A protein surface that mixes methionines and valines with lysines and an arginine poses a problem of matching. A binder has to cover the oily side chains, accommodate the charges, and replace the water it strips from any polar group. The surface here, made of helices and their adjoining loops, belongs to RuvC, a crossover junction endodeoxyribonuclease from Pseudomonadota, and the binder is a nanobody. All structures below are modelled, so every effect on binding is a prediction, with no measurement behind it.

Target sequence: MAAPIRILGLDPGLRKTGWGIILSEGSKLGFVACGCVESDEKRTLAERLRQLHDGLAGVIAAWTPDEAAVEETFVNRDPQSALKLGQARGIALVVPALAGLSVAEYAANLVKKTVVGVGHADKKQVQMMIRVLLPKAETTSADAADALAVAICHAQHRGMRNLAVQMRAGGSPV

Starting nanobody: DVQLVESGGGLVQPGGSLRLSCAASESIYLVIVMAWYRQGPGEQRELVAVINNKGKPDYADSVKGRFTISRDNAKNMVYLLMSNLRPEDTAVYYCNRIGLDPWGQGTQVTVSS

Predicted complex (target, then binder):
């Protein structure tokens, strides 16, 4: 039925961008890898964005995901923090796109509802659920757990997304 | 379309115990994770305990050491053994598969203070 695919989930952040890769085959989920890409706070913004770019490109080269998913983050703090987060998020979007991956985006509350069952889940609840859903990922940081949650959310929603893309391209609705 | 029916709630004194049951209308053998949630008066629903299809459990910090989740795939049952109950455990308890609507009616647990 469904071919197995590797899904890269990303939790953007300037200092740390969480990444997680799962194998999705029908209803089955498997852990592949996870981690964080970091930037050096002592460097310029441009250098930090390059560090994030190079790190994420390395993850894609090492683990060869088929599709990517990125969390939408709402920030209403000061304008400079919002801009820097947006720039880090831009890197998280463009790097997989440059590698030829489709890139989906998911609201934070949808990711939480999909993985935990409630849209207001906190980071501990996400980690708790990741340990149970992906047992081989037992020593996962909070950032990596959030990234794996994005990947799981994509696994559950990609079917309807792919159908919608086919319909816009004039494909048969199947 | 699995229907889940919670039962076993009631009124209990602090320090007491209750065992909640969750009966599924269809096989849960392939359901990777089953969970218990609760919703206290005026509060949002929160995750309490989870268990995967191999029997590995995990718990919210507030109940760790006092609650035990288990599942019996052959009987399509999920259980929550609650010990050393406290007034803050007063809530409607729900059983569910992750991320699925609709929810069951739940079972009321009231710990007298």
């Amino acid at each position: 039925m469904a071919a197995p695919i590797r899904i890269l989930g990303l939790d953007p952040g300037l200092r740390k961008t969480g990444w997680g890769i799962i194998l999705s085959e029908g209803s089955k989920l498997g852990f592949v890898a996870c981690g964080c890409v970091e930037s050096d706070e002592k460097r310029t913004l441009a250098e930090r964005l390059r560090q994030l770019h190079d790190g994420l490109a390395g993850v894609i080269a090492a683990w060869t995901p088929d599709e990517a998913a990125v969390e939408e983050t709402f920030v209403n703090r000061d304008p400079q923090s919002a801009l820097k987060l947006g720039q880090a998020r831009g890197i998280a979007l463009v790097v997989p796109a440059l590698a030829g991956l489709s890139v989906a985006e998911y609201a934070a509350n949808l990711v939480k509802k999909t993985v935990v069952g409630v849209g207001h889940a906190d980071k501990k609840q996400v980690q708790m659920m990741i340990r149970v859903l992906l047992p081989k990922a037992e020593t996962t940081s909070a950032d990596a757990a959030d990234a794996l949650a994005v990947a799981i959310c994509h696994a559950q929603h990609r079917g309807m997304r792919n159908l919608a893309v086919q319909m816009r391209a004039g494909g048969s609705p199947v | 379309d699995v229907q889940l029916v919670e039962s076993g709630g009631g009124l209990v004194q602090p320090g007491g115990s209750l065992r909640l049951s969750c009966a599924a209308s269809e096989s849960i053998y392939l359901v990777i994770v089953m969970a218990w949630y609760r919703q206290g008066p005026g509060e949002q629903r929160e995750l309490v305990a989870v268990i995967n299809n191999k029997g590995k459990p995990d718990y919210a910090d507030s109940v760790k050491g006092r609650f035990t989740i288990s599942r019996d795939n052959a009987k399509n049952m999920v259980y929550l053994l609650m010990s050393n109950l406290r007034p803050e455990d007063t809530a409607v308890y729900y059983c569910n598969r992750i991320g699925l609507d609709p929810w069951g009616q739940g079972t009321q647990v009231t710990v007298s203070s």

Numbering runs sequentially along each chain, without an antibody scheme. At the start, the binder's V33, L47, V50 and I98 meet a nonpolar patch that includes target V116, M128, M129, V132 and L133. Binder D58, D61 and D101 form salt bridges with target R131, K124 and K113, respectively. Each trial edits the parent sequence, meaning the highest-ranked design up to that point, and is judged against it.

Trial 1 makes the edits P57T and I98N. P57, in CDR2, has no steady contact, while I98, in CDR3, lies against target V115, V116, M129 and L133. The modelled interface improves, and both edits enter the parent sequence. N98 hydrogen-bonds to the backbone of target T114 and V115, and T57 grazes V132. Binder K56 gains target R131 and P135, V33 trades target V132 for M129, and the D101 salt bridge drops out. The amide probably helps by satisfying backbone groups that isoleucine cannot, though T57 may contribute.

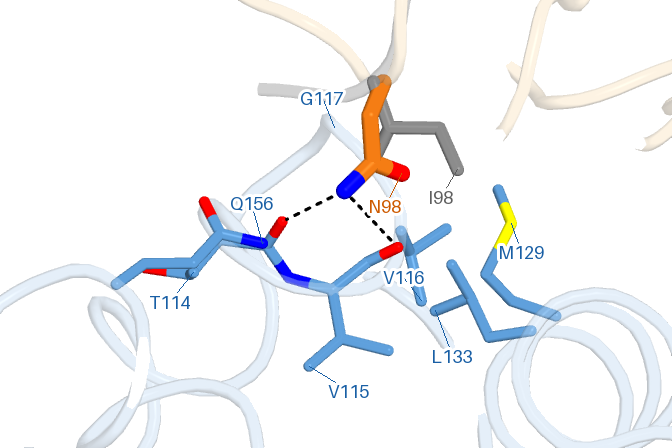
The I98N edit near target T114, V115 and M129, with the old side chain gray, the new one orange and target residues blue. These views use one predicted model apiece and draw its polar contacts as dashes; some don't hold up in repeat predictions, and the text doesn't count them.

Trial 2 pairs V50I with K56S, both in CDR2. V50 sits on target M128, M129 and V132, and K56 rests against R131 and P135. The variant is far less likely to bind, by the model, and is discarded. It has no reliable placement on the target. An extra carbon may crowd position 50, or serine may be too short to replace the lysine's contacts.

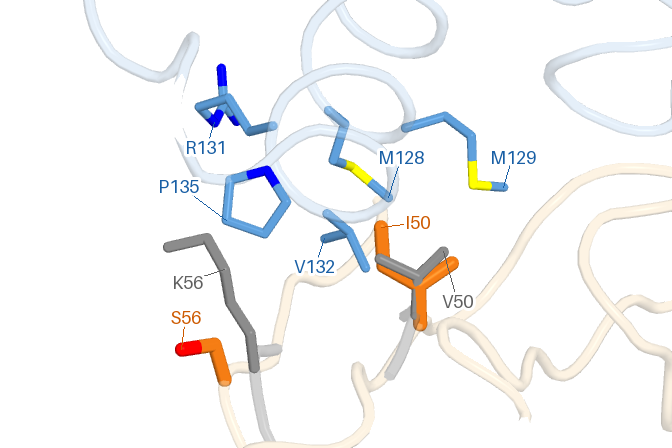
V50I and K56S with target M128, M129, R131, V132 and P135.

In trial 3 the edits are Y59N and G99A. Y59 only brushes target M128, and the backbone of G99 hydrogen-bonds to target K113. This design ranks worse, so the parent sequence stays. A99 leans on target G117 without that hydrogen bond, and N59 still brushes M128. Binder K64 comes close to target R131, and V33 loses target M129. The missing bond and the two neighbouring positive charges are both plausible costs.

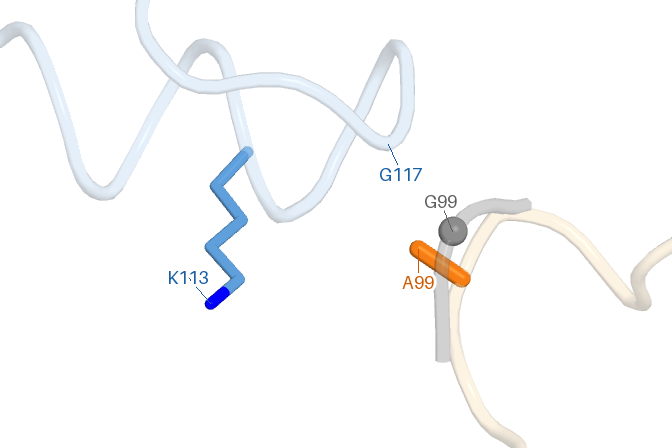
G99A beside target K113 and G117.

Trial 4 tries V33L and V50M. V33, in CDR1, contacts target M129 and L133, next to V50 on M128, M129 and V132. The modelled interface deteriorates sharply, and neither edit is kept. The model cannot settle on a bound arrangement. Both replacements remain nonpolar but are longer, which suggests too little room over this helix for at least one of them.

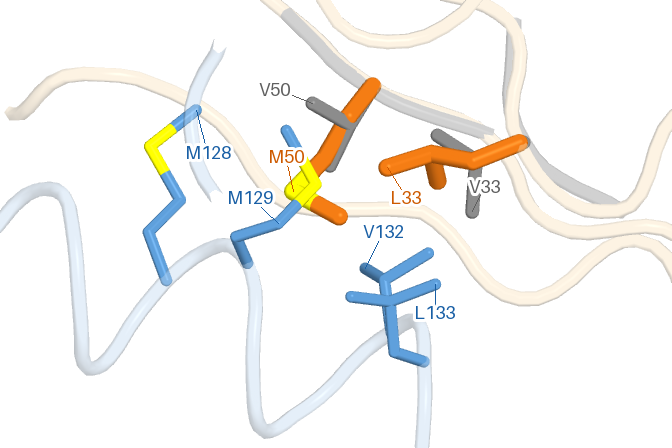
V33L and V50M, laid onto the earlier design's pose, with target M128, M129, V132 and L133.

Trial 5 edits CDR3 with G99T and L100G. G99 makes its backbone bond to target K113, and L100 has no lasting contact. The result is expected to be a stronger binder and becomes the parent sequence. T99 lightly meets target K113, T114, G117 and Q156, and G100 skims G117. Elsewhere, binder V33 regains target V132, L47 reaches Q125, and N98 settles against M129. Moving the flexible glycine along by one position may let the loop seat better, but the two edits cannot be separated.

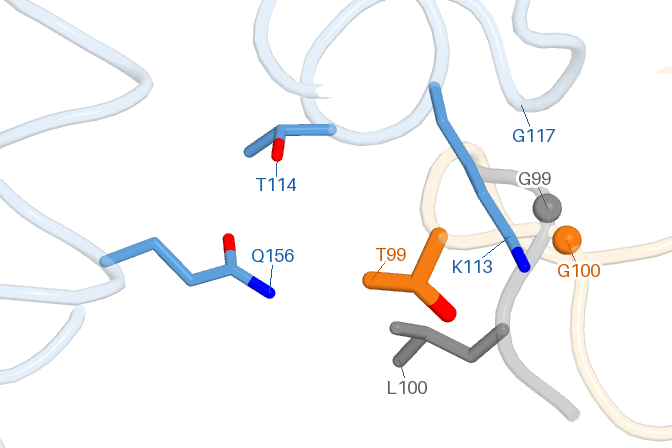
G99T and L100G near target K113, T114, G117 and Q156.

Trial 6 combines N52E with G100I. N52, in CDR2, lies against target V132 and hydrogen-bonds to its backbone, while G100 skims target G117. The design ranks far worse and is set aside. No trustworthy complex emerges. Glutamate cannot donate a hydrogen bond as asparagine does, and isoleucine restricts the loop, so either could be responsible.

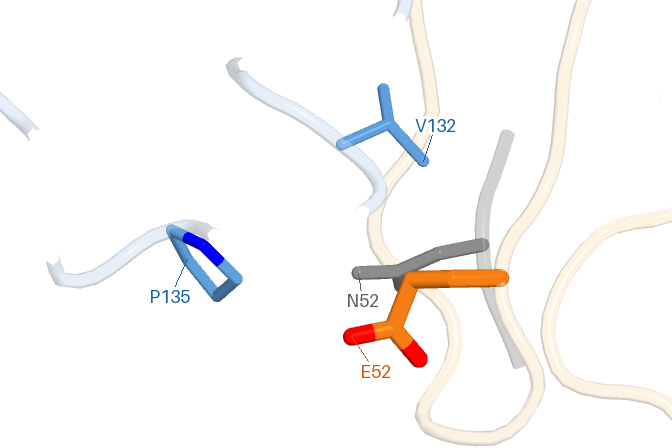
N52E beside target V132 and P135.

Trial 7 introduces N52M and T99L. N52 holds the backbone of target V132, and T99 has glancing contacts with K113, T114, G117 and Q156. A much weaker binder is expected, and the parent sequence is unchanged. The binding geometry is too uncertain to read. Both edits swap a small polar group for a larger oily one, and the loss of the hydrogen bond at position 52 is one likely cost.

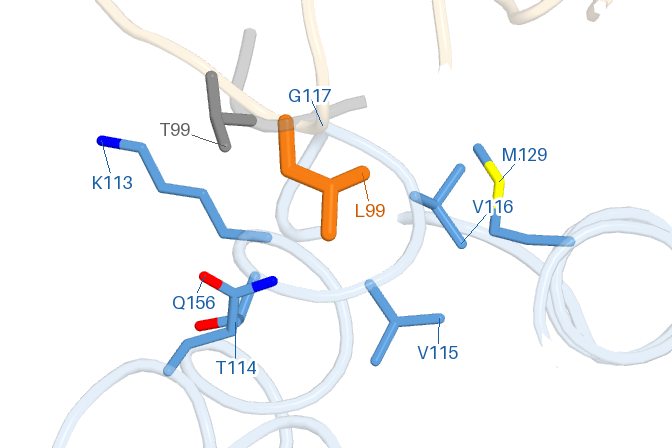
T99L among target residues including K113, T114, G117 and Q156.

The edits in trial 8 are V50I and D101E. In the current parent sequence, V50 contacts target M129 and V132, and D101 again pairs with target K113. The modelled interface deteriorates greatly, so both are dropped. I50 touches target M128 as well as M129 and V132, and E101 keeps the salt bridge, so the contacts do not explain the result. Every variant with a larger residue at position 50 has fared badly, which points to a size limit without isolating it.

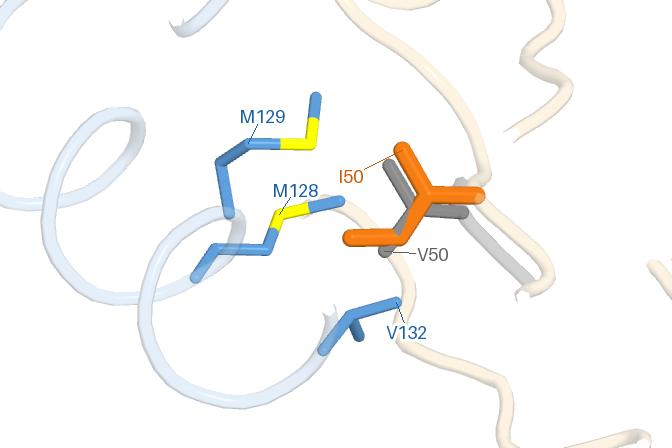
V50I against target M128, M129 and V132.

Trial 9 brings I32N and K54D. I32, in CDR1, grazes target S27 and L133, and K54, in CDR2, has no steady partner. By the model, this variant is more likely to bind, and both edits are carried forward. N32 just reaches target L133, D54 remains out of contact, and framework R45 gains target V118. These small shifts explain little. Removing a little-used oily side chain, or lowering the positive charge near a basic site, might help.

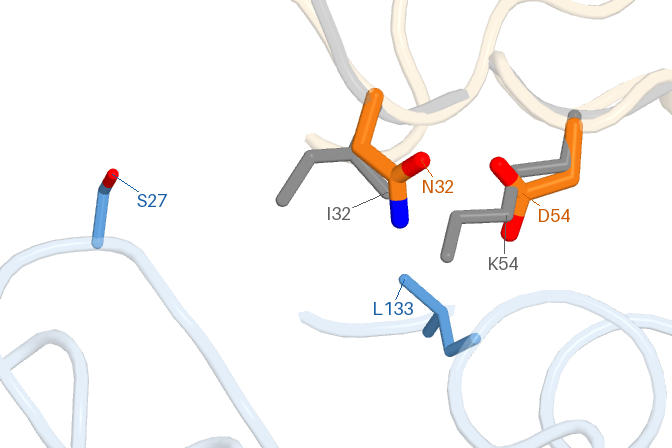
I32N and K54D, shown with target S27 and L133.

Trial 10 tests I51K and T57L, two CDR2 residues that each make only slight contact with target V132. The ranking is essentially unchanged, and the parent sequence is retained. Both new residues still just reach V132, and binder K56 now rests on it too. These peripheral positions appear to tolerate quite different chemistry.

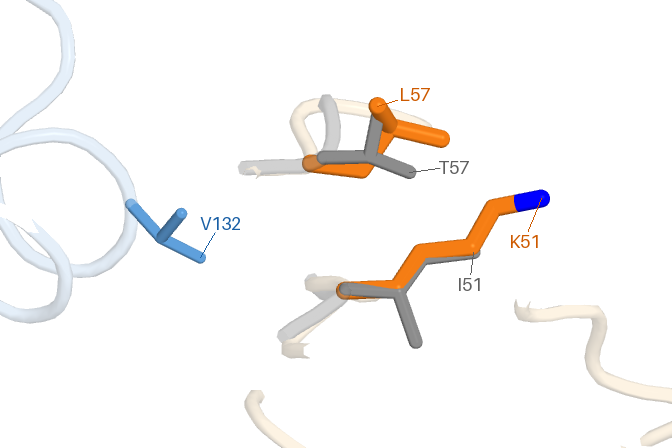
I51K and T57L near target V132.

Trial 11 joins N52F to T99R. N52 bonds to the backbone of target V132, and in this parent sequence the backbone of T99 bonds to target K113. Binding becomes much less likely, by the model, and the pair is rejected. The nanobody finds no dependable position. Phenylalanine has no side-chain donor, and arginine would bring bulk and positive charge close to the target lysine, so both are suspects.

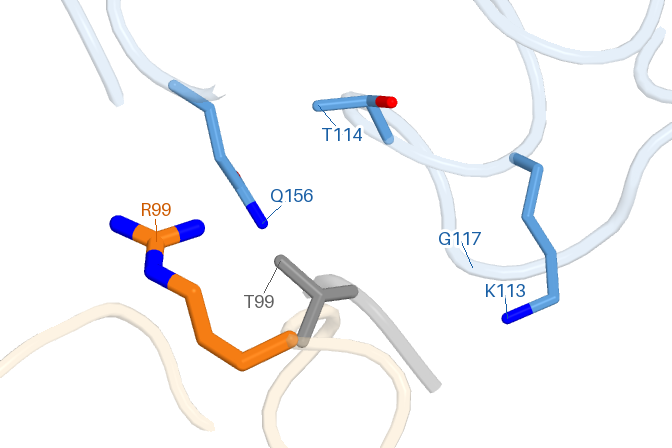
T99R, laid onto the earlier design's pose, with target K113, T114, G117 and Q156.

Trial 12 makes N52L and Y59T. N52 both touches and hydrogen-bonds to target V132, while Y59 brushes M128. This variant ranks far worse and is not kept. L52 still touches V132 but forms no hydrogen bond, and T59 still brushes M128. Binder V33 loses target V132 and L133 and L47 loses Q125, although Y37 gains G117. Because leucine resembles asparagine in shape, the result suggests that the amide helps hold neighbouring residues in place, though Y59T may share the blame.

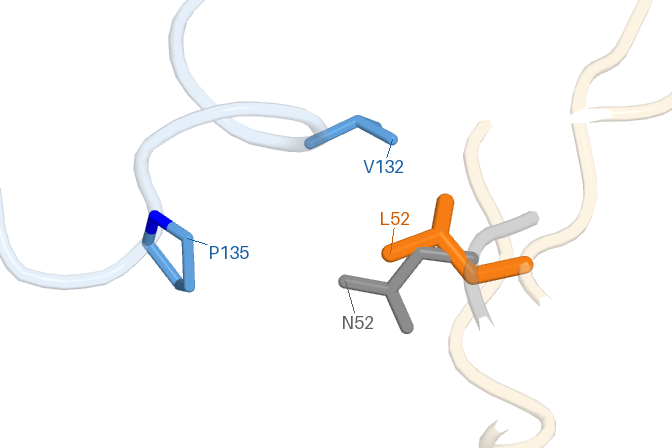
N52L beside target V132 and P135.

In trial 13, N52W comes with K56M. N52 is bonded to the backbone of target V132, and K56 lies along R131. The design is expected to be a far weaker binder, leaving the parent sequence in place. Its docking is too doubtful to assign contacts. Tryptophan does carry a donor, but its large ring probably cannot put it where the small amide sits. The effect of M56 is unresolved.

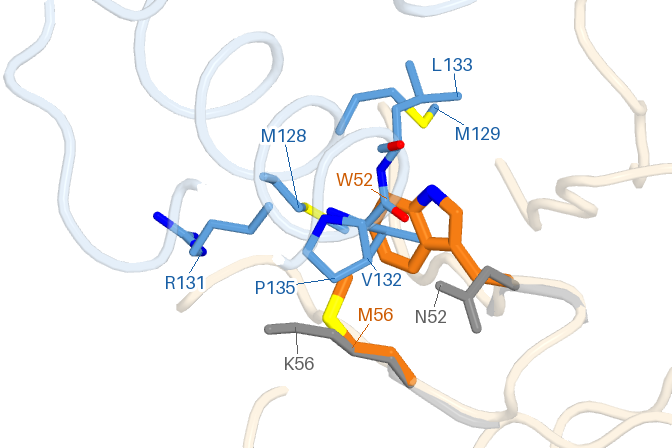
N52W and K56M, laid onto the earlier design's pose, with target residues including R131, V132 and P135.

Trial 14 uses V33A and Y59S. V33 covers target V132 and L133, and Y59 lightly touches M128. The modelled interface holds about level, and the parent sequence stands. A33 only grazes target L133, while S59 keeps a light touch on M128. Binder N32 now hydrogen-bonds to the backbone of target S27 and contacts L29, and Y37 rests on target V116. These gains may offset the smaller side chain.

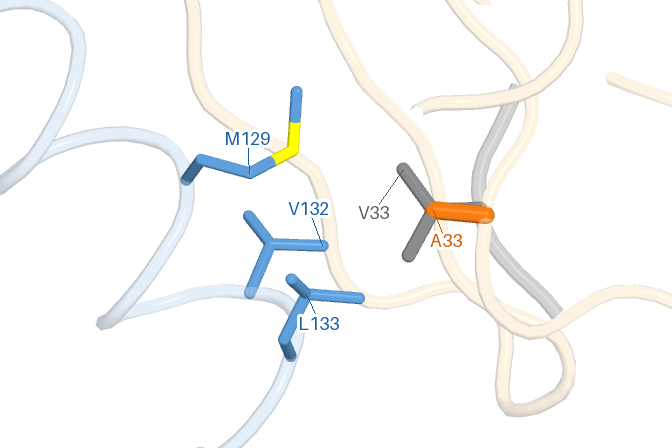
V33A near target M129, V132 and L133.

Trial 15 couples V33T with G100F. V33 sits on target V132 and L133, and G100 skims K113 and G117. The modelled interface deteriorates markedly, and neither edit is adopted. T33 keeps only target L133, while F100 lies against T114, Q156 and H157, and Y37 gains G117. The D101 salt bridge disappears, as do the contacts of R45 with target V118 and L47 with Q125. The ring may gain its contacts by displacing the binder, and a hydroxyl at position 33 may suit the oily patch poorly.

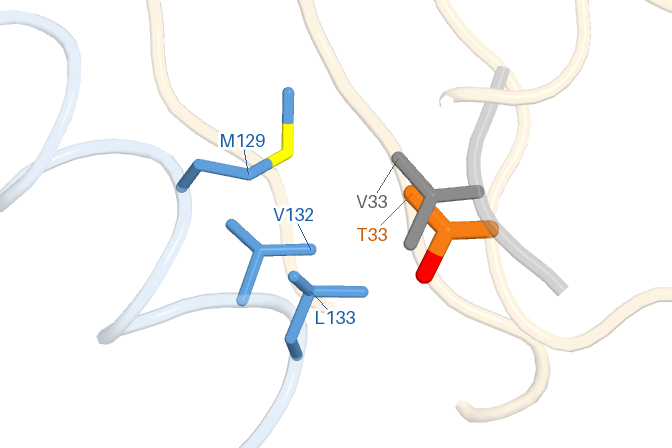
V33T near target M129, V132 and L133.

The best design overall comes from trial 9 and carries I32N, K54D, P57T, I98N, G99T and L100G. It ranks far better than the start, and its predicted interface is confident.

Final nanobody: DVQLVESGGGLVQPGGSLRLSCAASESIYLVNVMAWYRQGPGEQRELVAVINNDGKTDYADSVKGRFTISRDNAKNMVYLLMSNLRPEDTAVYYCNRNTGDPWGQGTQVTVSS

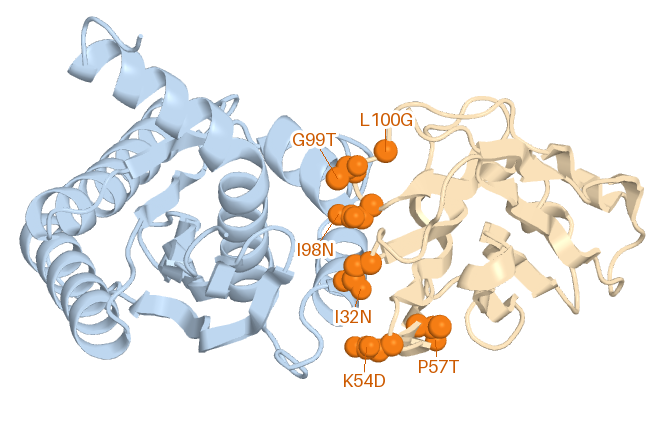
The whole final complex, with the target pale blue, the binder pale orange, and side chains that differ from the start as orange spheres.

Since every trial changes two residues, preferences at single positions are inferences. The predictions favor a compact nonpolar centre, with binder V33, L47 and V50 covering target M128, M129, V132 and L133. Around it they favor small polar residues that bond to the target's backbone: N52 at V132, and N98 at T114, V115 and G117. Framework Y37 adds a bond to the backbone of target V116, while Q44 and R45 rest on target H120 and V118, though these positions go untested.

At the rim, the favored design pairs D58, D61 and D101 with target R131, K124 and K113, and lays K56 along R131. In CDR3, T99 bonds through its backbone to target K113 and is followed by a glycine. Binder positions 51 and 57 appear permissive. By these predictions, the things to avoid are replacing N52, enlarging V33 or V50, and putting bulky side chains at position 99 or back at position 100.